Substitutions in a minibinder against an acyl carrier protein

The target is an acyl carrier protein from a Cloacimonadota bacterium, one of a family of small proteins that carry growing acyl chains during fatty acid synthesis. The site is a mostly helical surface, with some adjoining loop, where acidic and hydrophobic side chains lie together.

Target sequence: MSVFERVKKIITDVMAVKETEVSAETSLANDLGADSLDYIALLQELEAEFNIQIPDADAQKLKTVEDTVKYIERKVNNKG

Starting design, a minibinder of 67 residues: PPRLPKDPAAQEAVVREIADEVIAVREKKAKAAGRNGGDGKLTEEQKLIVYRAVKKLYELILRALNQ

Backbone model:
């Protein structure tokens, strides 16, 4: 599965929505209603899935699905 | 004065109770939004995600109080 598909699945499971309801422009907070616990869950699941660390300063910048996917792609590509 | 319980079984019960409340809130939200085929129920995987997140938060609080 692509990074996009893996991230999208995690977001849908954390937010309890269907994958068909999530697009690249979807806002985690505004469209899906993510709260602080949702972000904790999202970061924990993303870190485990991709074997990376996401500092809080970086996490605060992840507003949309696309923001999240691009961040993960950079972290995974930087590992080689 | 509400101090966090010291024994592991009591701590786990607190985590589970909080997670159950979060799950109930999320199921009500999903039902109101018409998601998950109409009844709003979370899958077992989705419930485990909630439990892990609540446990993580609880552990962070415990470490802050013990440090």
């Amino acid at each position: 599965m692509s990074v996009f598909e893996r991230v999208k699945k995690i977001i849908t499971d954390v937010m309890a929505v269907k994958e068909t309801e999530v697009s690249a422009e979807t806002s985690l907070a505004n469209d899906l209603g993510a709260d602080s616990l949702d972000y904790i869950a999202l970061l924990q699941e993303l870190e485990a899935e991709f074997n990376i660390q996401i500092p809080d300063a970086d996490a605060q910048k992840l507003k949309t699905v696309e923001d999240t996917v691009k961040y993960i792609e950079r972290k995974v590509n930087n590992k080689g | 004065p509400p101090r966090l319980p010291k024994d592991p079984a009591a701590q786990e019960a607190v985590v589970r109770e909080i997670a159950d409340e979060v799950i109930a809130v999320r199921e009500k939200k999903a039902k109101a939004a018409g998601r998950n085929g109409g009844d709003g129920k979370l899958t077992e995987e989705q419930k485990l995600i909630v439990y892990r997140a609540v446990k993580k938060l609880y552990e962070l609080i415990l470490r802050a109080l013990n440090q």

On the target, the site takes in Thr12, Asp13, Val14, Leu37, Asp38, Ile40, Ala41, Gln44 and Glu45 in helices, and Ala16, Val17, Lys18 and Asp35 in loops. The binder meets it with two helices and the loop between them. Every structure and every verdict on binding here comes from calculation, with no experiment behind it. Each candidate is made from the best design so far and compared with it.

1. Ile49Asn, in the binder's second helix, is computed to be strongly unfavorable. Ile49 rests against target Asp13, Val14 and Glu45, while the asparagine version cannot be placed on the target with confidence. Asparagine is shorter and polar, so it probably fails to supply the nonpolar surface that isoleucine offers there. The starting design stays in place.

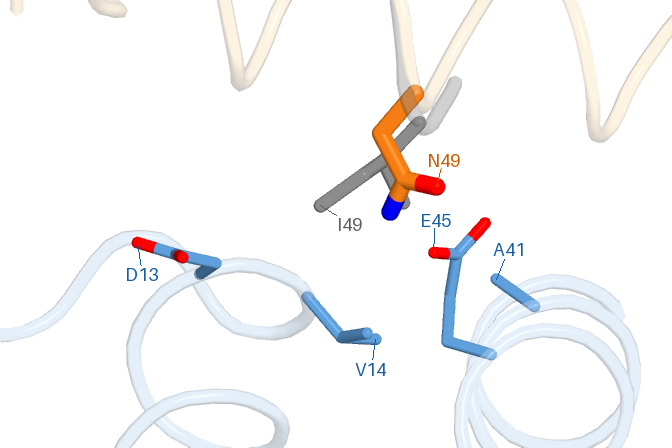
Ile49Asn, laid onto the earlier design's pose, with the old side chain in gray, the new one in orange and target Asp13, Val14, Ala41 and Glu45 in blue. The close-ups each come from a single predicted structure, whose polar contacts are dashed; the text follows the consensus of the predictions, so the two can differ.

2. With Arg52Ile, also in the second helix, the modelled interaction gets much weaker. The arginine forms a salt bridge with target Glu45 and a backbone hydrogen bond with target Gln44. Isoleucine has no charge to offer the glutamate, which may be why no reliable binding arrangement emerges. The substitution is dropped.

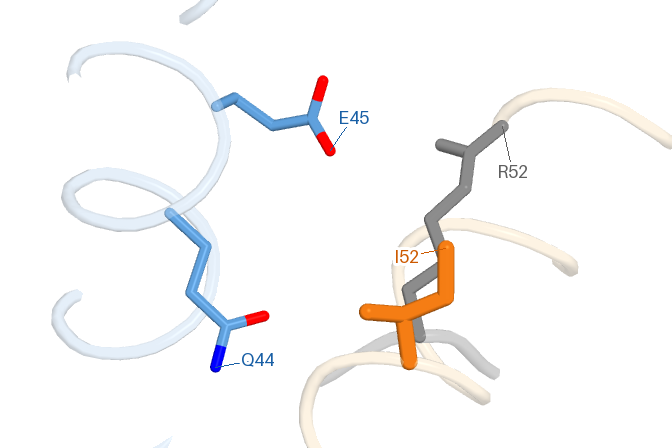
Arg52Ile beside target Gln44 and Glu45.

3. Lys29Thr, Arg35Lys and Arg52Lys together leave the modelled interaction about the same. Binder position 29, in the first helix, has no stable contact in either form. In the loop, Lys35 gives up the arginine's packing against target Val17 and its salt bridge with target Glu21. Lys52 keeps the salt bridge with target Glu45, and the backbone hydrogen bond to target Gln44 passes from binder position 52 to Ala53. Set beside candidate 2, this suggests that positive charge is what counts at 52, although the three effects cannot be separated. None is carried forward.

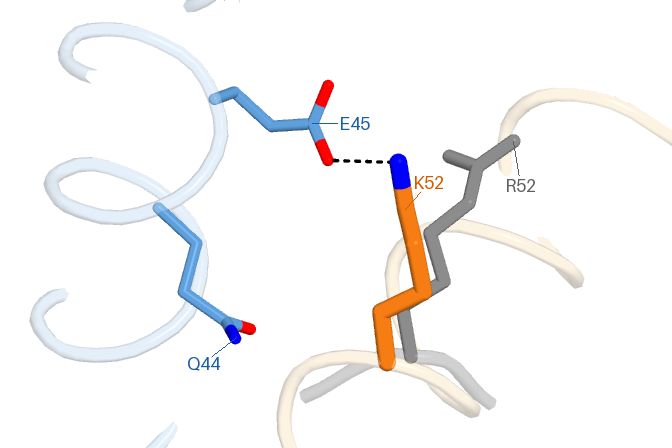
Arg52Lys with target Gln44 and Glu45.

4. Ile49Tyr is heavily disfavored by the calculation and is not kept. The isoleucine's contacts with target Asp13, Val14 and Glu45 give way to a complex too uncertain to interpret. Tyrosine has plenty of nonpolar surface, so the likely trouble is fitting a long, flat ring into this space.

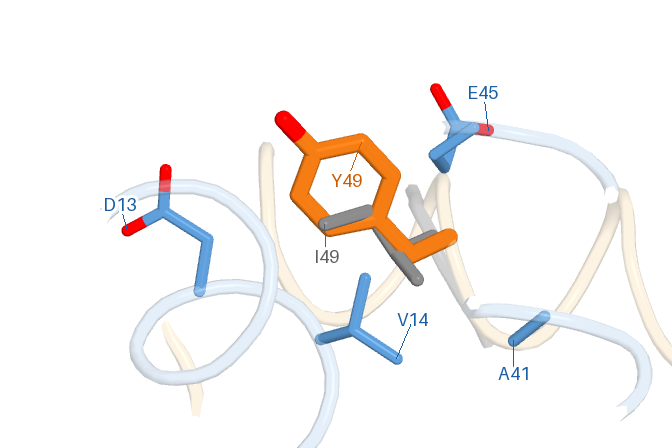
Ile49Tyr among target Asp13, Val14, Ala41 and Glu45.

5. Arg35Tyr, in the binder's loop, is computed to be favorable. Arginine lies against target Val17 and pairs with target Glu21, whereas tyrosine forgoes the salt bridge and covers both Ala16 and Val17 of the target loop. A ring plausibly suits these small hydrophobic residues better than a flexible, charged chain. Binder Gln46 also gains a hydrogen bond to the backbone of target Asp13, and the backbone hydrogen bond to target Gln44 moves from binder Arg52 to Ala53. This becomes the best design so far.

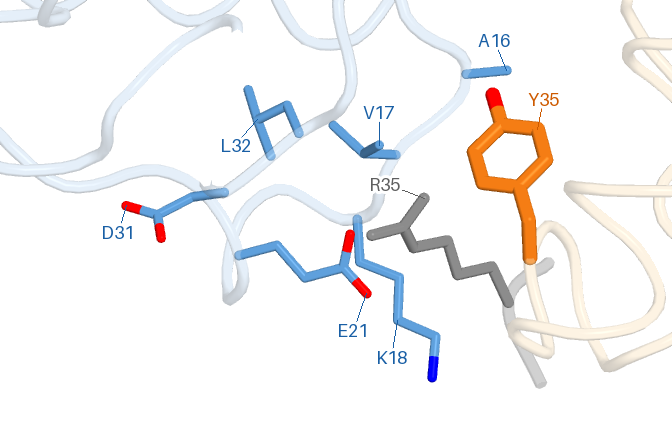
Arg35Tyr with target Ala16, Val17, Lys18, Glu21, Asp31 and Leu32.

6. The loop substitution Leu42Ser makes the modelled interaction weaker. Leucine only grazes target Ala16, and serine makes no lasting contact. Binder Tyr35 picks up target Lys18, but binder Gln46 loses its hydrogen bond to the target Asp13 backbone. Leu42 may therefore matter mainly for positioning its neighbors, and it is retained.

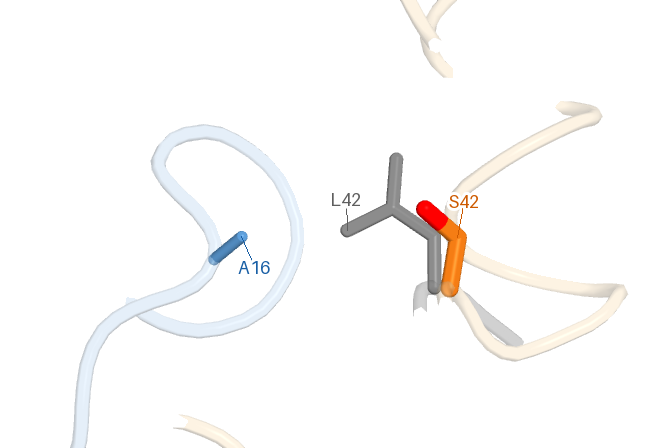
Leu42Ser near target Ala16.

7. Arg26Phe, in the first helix, is strongly disfavored by the calculation. Arg26 forms a salt bridge with target Asp38, and with phenylalanine there the binder has no dependable placement. A hydrophobic ring would leave that carboxylate without its partner, a reasonable explanation for the loss. The arginine stays.

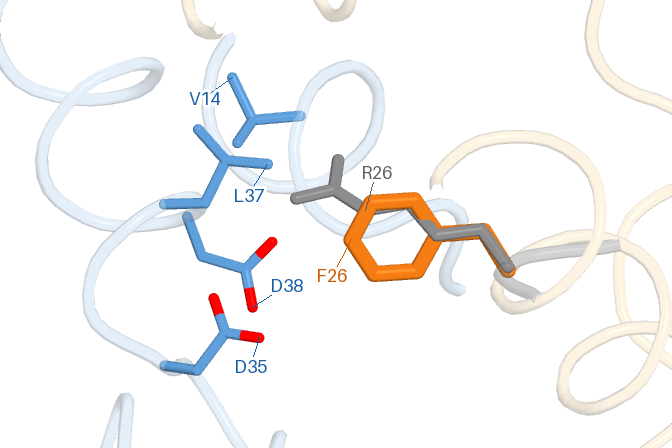
Arg26Phe, laid onto the earlier design's pose, with target Val14, Asp35, Leu37 and Asp38.

8. Gly34Tyr, in the loop, is computed to be unfavorable. The glycine just brushes target Lys18, and tyrosine finds no stable contact. Next door, binder Tyr35 comes off target Ala16 and Val17. Binder Gln46 also loses its hydrogen bond to target Asp13, although Arg52 regains its backbone bond to target Gln44. Glycine can adopt backbone angles that are difficult for other residues, and the loop may need that freedom to present Tyr35. Gly34 is kept.

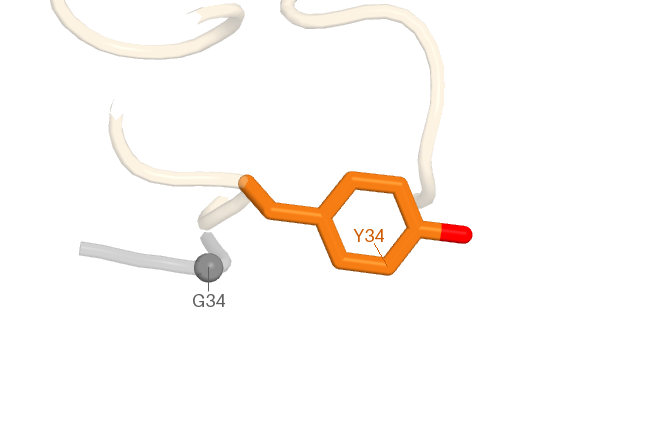
Gly34Tyr, with no target residue close enough to be drawn.

9. Leu57Val, in the second helix, is computed to be roughly neutral. Leucine sits against target Ile40, while the shorter valine only skims target Leu37 and Ile40. The backbone hydrogen bond from binder Ala53 to target Gln44 also disappears. This part of the interface seems to tolerate looser contact, but the best design so far keeps its leucine.

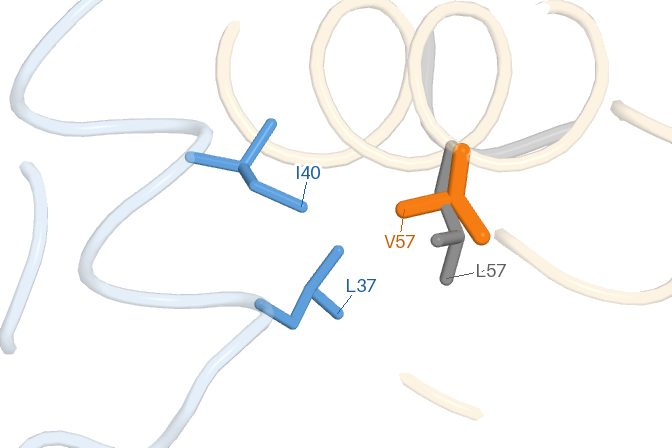
Leu57Val beside target Leu37 and Ile40.

10. With Gly34Trp, the modelled interaction gets weaker. The glycine's faint contact with target Lys18 goes, and tryptophan establishes none of its own. Binder Tyr35 shifts from target Ala16 and Val17 to Lys18, and the hydrogen bonds of binder Gln46 and Arg52 change just as in candidate 8. Both aromatic replacements thus appear to disturb the loop, and this one is also discarded.

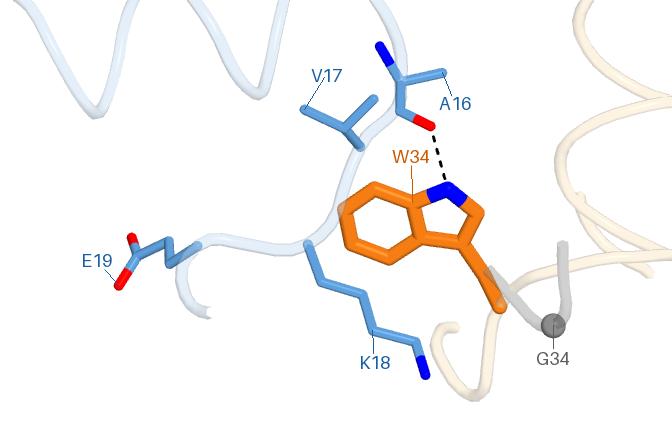
Gly34Trp with target Ala16, Val17, Lys18 and Glu19.

11. Leu42Val is disfavored by the calculation by a wide margin. Valine loses the leucine's light touch on target Ala16. Binder Gln46 again loses its hydrogen bond to target Asp13, while Arg52 recovers its backbone bond to target Gln44. Being hydrophobic is apparently not enough at 42, though these modest contact changes do not explain so large a drop. Leucine remains.

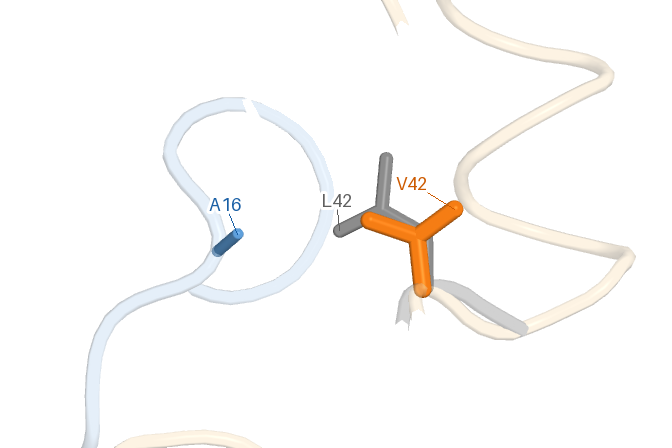
Leu42Val near target Ala16.

12. Ala53Met, in the second helix, is computed to be very unfavorable. Alanine fits against target Leu37 and Ala41 and makes a backbone hydrogen bond to target Gln44. Methionine keeps that packing and reaches target Ile40, while the hydrogen bond reverts to binder Arg52 and Tyr35 gains contact with target Glu21. However, binder Val54 leaves target Leu37, binder Lys56 leaves target Ile40, and binder Gln46 loses its bond to target Asp13. The longer side chain probably props the helix away from the target, and it is not adopted.

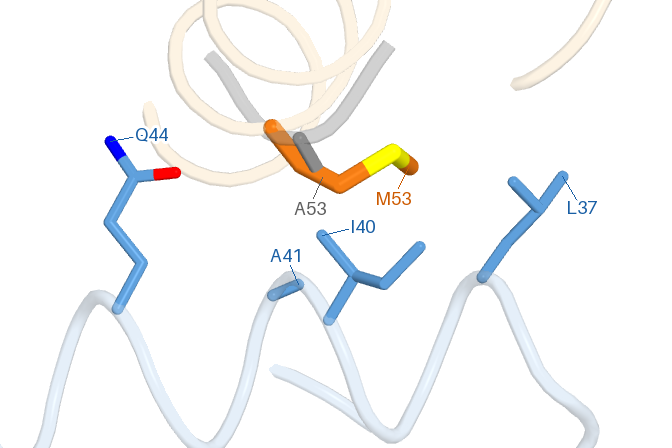
Ala53Met with target Leu37, Ile40, Ala41 and Gln44.

13. Ile49Phe makes the modelled interaction far weaker and is set aside. Where isoleucine meets target Asp13, Val14 and Glu45, phenylalanine yields no trustworthy complex. Since it lacks tyrosine's hydroxyl and fares similarly, the ring itself is the likely obstacle.

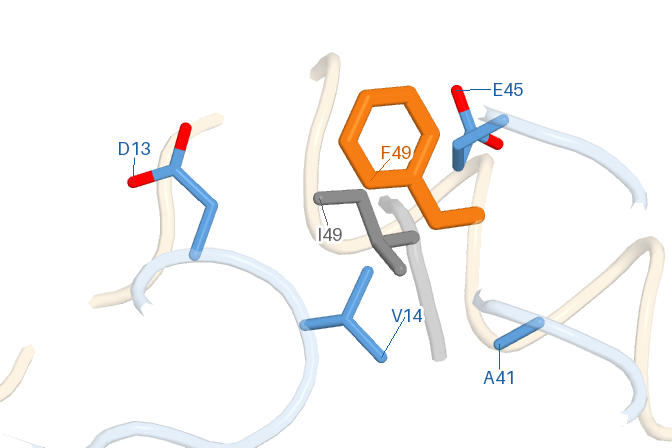
Ile49Phe among target Asp13, Val14, Ala41 and Glu45.

14. The calculation disfavors Ile49Leu. Leucine touches the same target residues as isoleucine, namely Asp13, Val14 and Glu45, so the contacts alone do not account for the difference. The two side chains are isomers that branch at different carbons, which suggests a preference for isoleucine's particular shape. Ile49 is retained.

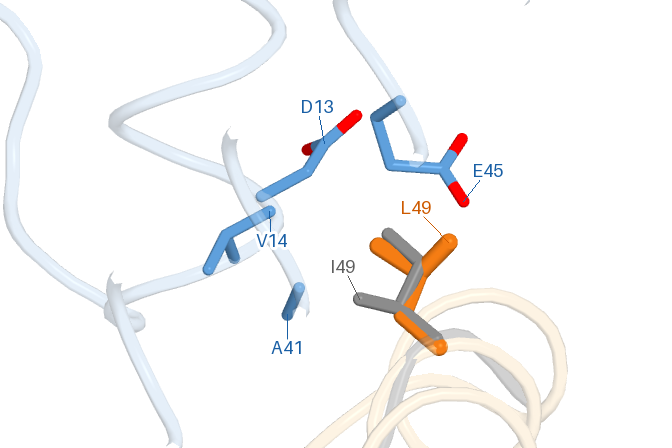
Ile49Leu with target Asp13, Val14, Ala41 and Glu45.

15. Ile49His is computed to be sharply unfavorable. No confident arrangement replaces the isoleucine's packing against target Asp13, Val14 and Glu45. Histidine combines a ring with polarity, and its rejection fits the reading that this position needs a compact aliphatic side chain.

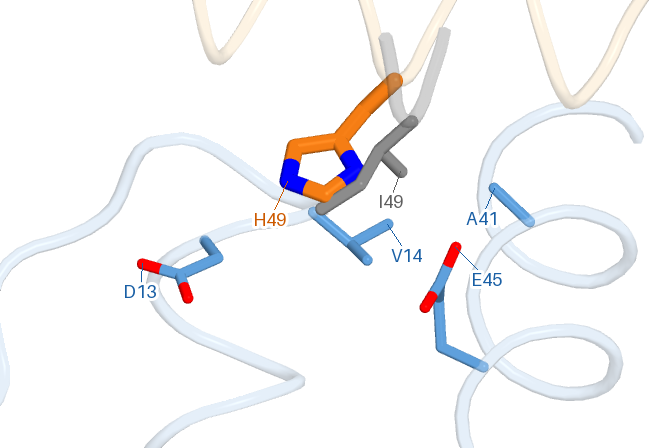
Ile49His beside target Asp13, Val14, Ala41 and Glu45.

16. Glu45Arg, in the binder's second helix, is favored by the calculation. The binder's glutamate has no stable contact in the best design so far, and in the starting design it lies near the like charge of target Asp13. Arginine forms salt bridges with both target Asp13 and the target's own Glu45. Binder Ile49 loses contact with target Val14, but matching the local negative charge appears to outweigh that. This candidate, carrying Tyr35 and Arg45, becomes the best design so far.

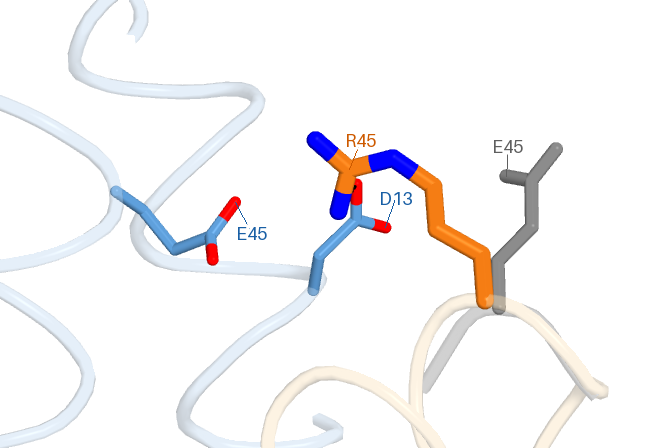
Binder Glu45Arg with target Asp13 and Glu45.

17. When Gln46Phe, Ile49His and Ala53Met are combined in the second helix, the modelled interaction gets much weaker. Beforehand, Gln46 hydrogen bonds to the target Asp13 backbone, Ile49 lies against target Asp13 and Glu45, and Ala53 meets target Leu37, Ala41 and Gln44. Afterward, the binder cannot be positioned reliably. Ile49His and Ala53Met are each strongly disfavored alone, so nothing firm follows about Gln46Phe, even though phenylalanine lacks glutamine's hydrogen-bonding amide. All three are dropped.

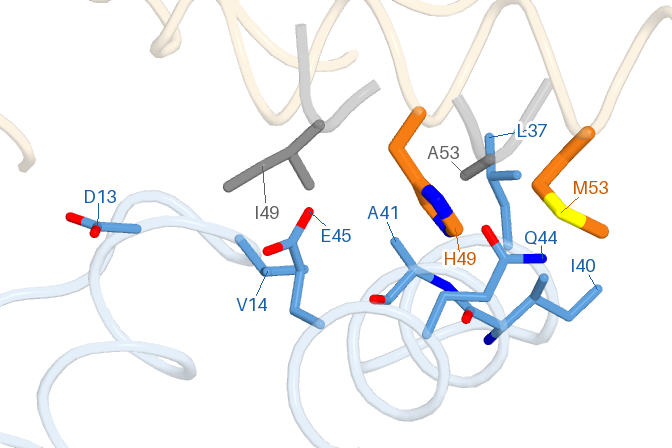
Ile49His and Ala53Met with target Asp13, Val14, Leu37, Ile40, Ala41, Gln44 and Glu45.

18. The combination of Gln11Arg, Glu44Asp and Val50Leu is computed to be favorable. Binder position 11 is in the first helix and positions 44 and 50 are in the second. None holds a steady contact with the target before or after, so contacts do not explain the gain. Added positive charge near an acidic target, or altered packing within the binder, could contribute, but no single substitution can be credited. All three are carried forward.

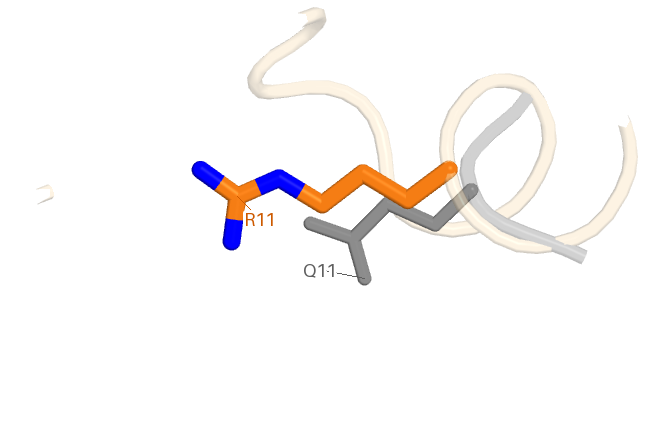
Gln11Arg, with no target residue near enough to be drawn.

Candidate 18 is the best design overall. It differs from the start by Gln11Arg, Arg35Tyr, Glu44Asp, Glu45Arg and Val50Leu. Its modelled interaction is much stronger than that of the starting design, and its interface is predicted with confidence.

Final sequence: PPRLPKDPAAREAVVREIADEVIAVREKKAKAAGYNGGDGKLTDRQKLILYRAVKKLYELILRALNQ

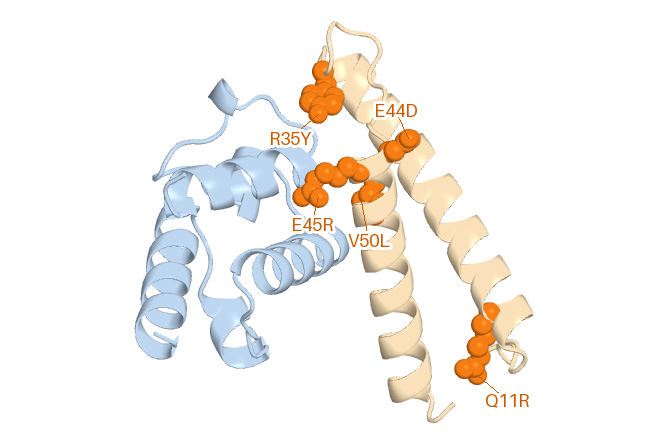
The whole final complex, with the target in pale blue, the binder in pale orange and the side chains that differ from the start as orange spheres.

For this target, the predictions favor positive side chains facing the acidic residues. Binder Arg26 pairs with target Asp35 and Asp38, binder Arg45 with target Asp13 and Glu45, and binder Arg52 with target Glu45. Lysine appears acceptable at 52, though it is tried only alongside other substitutions.

Between those charges, they favor closely fitted nonpolar side chains. Isoleucine is preferred at binder position 49 over every alternative tried, and the small Ala53 suits target Leu37 and Ala41. Binder Val22, Val54, Lys56 and Leu57 cover the patch formed by target Leu37 and Ile40, with some latitude at 57. In the binder's loop, the preferred arrangement has Tyr35 over target Ala16 and Val17, with Gly34 and Leu42 preserved, and it comes with a hydrogen bond from binder Gln46 to the target Asp13 backbone.

The calculations argue against trading the binder's charges at 26 or 52 for hydrophobic groups, placing rings or polar groups at 49, adding bulk at 34 or 53, and shortening Leu42.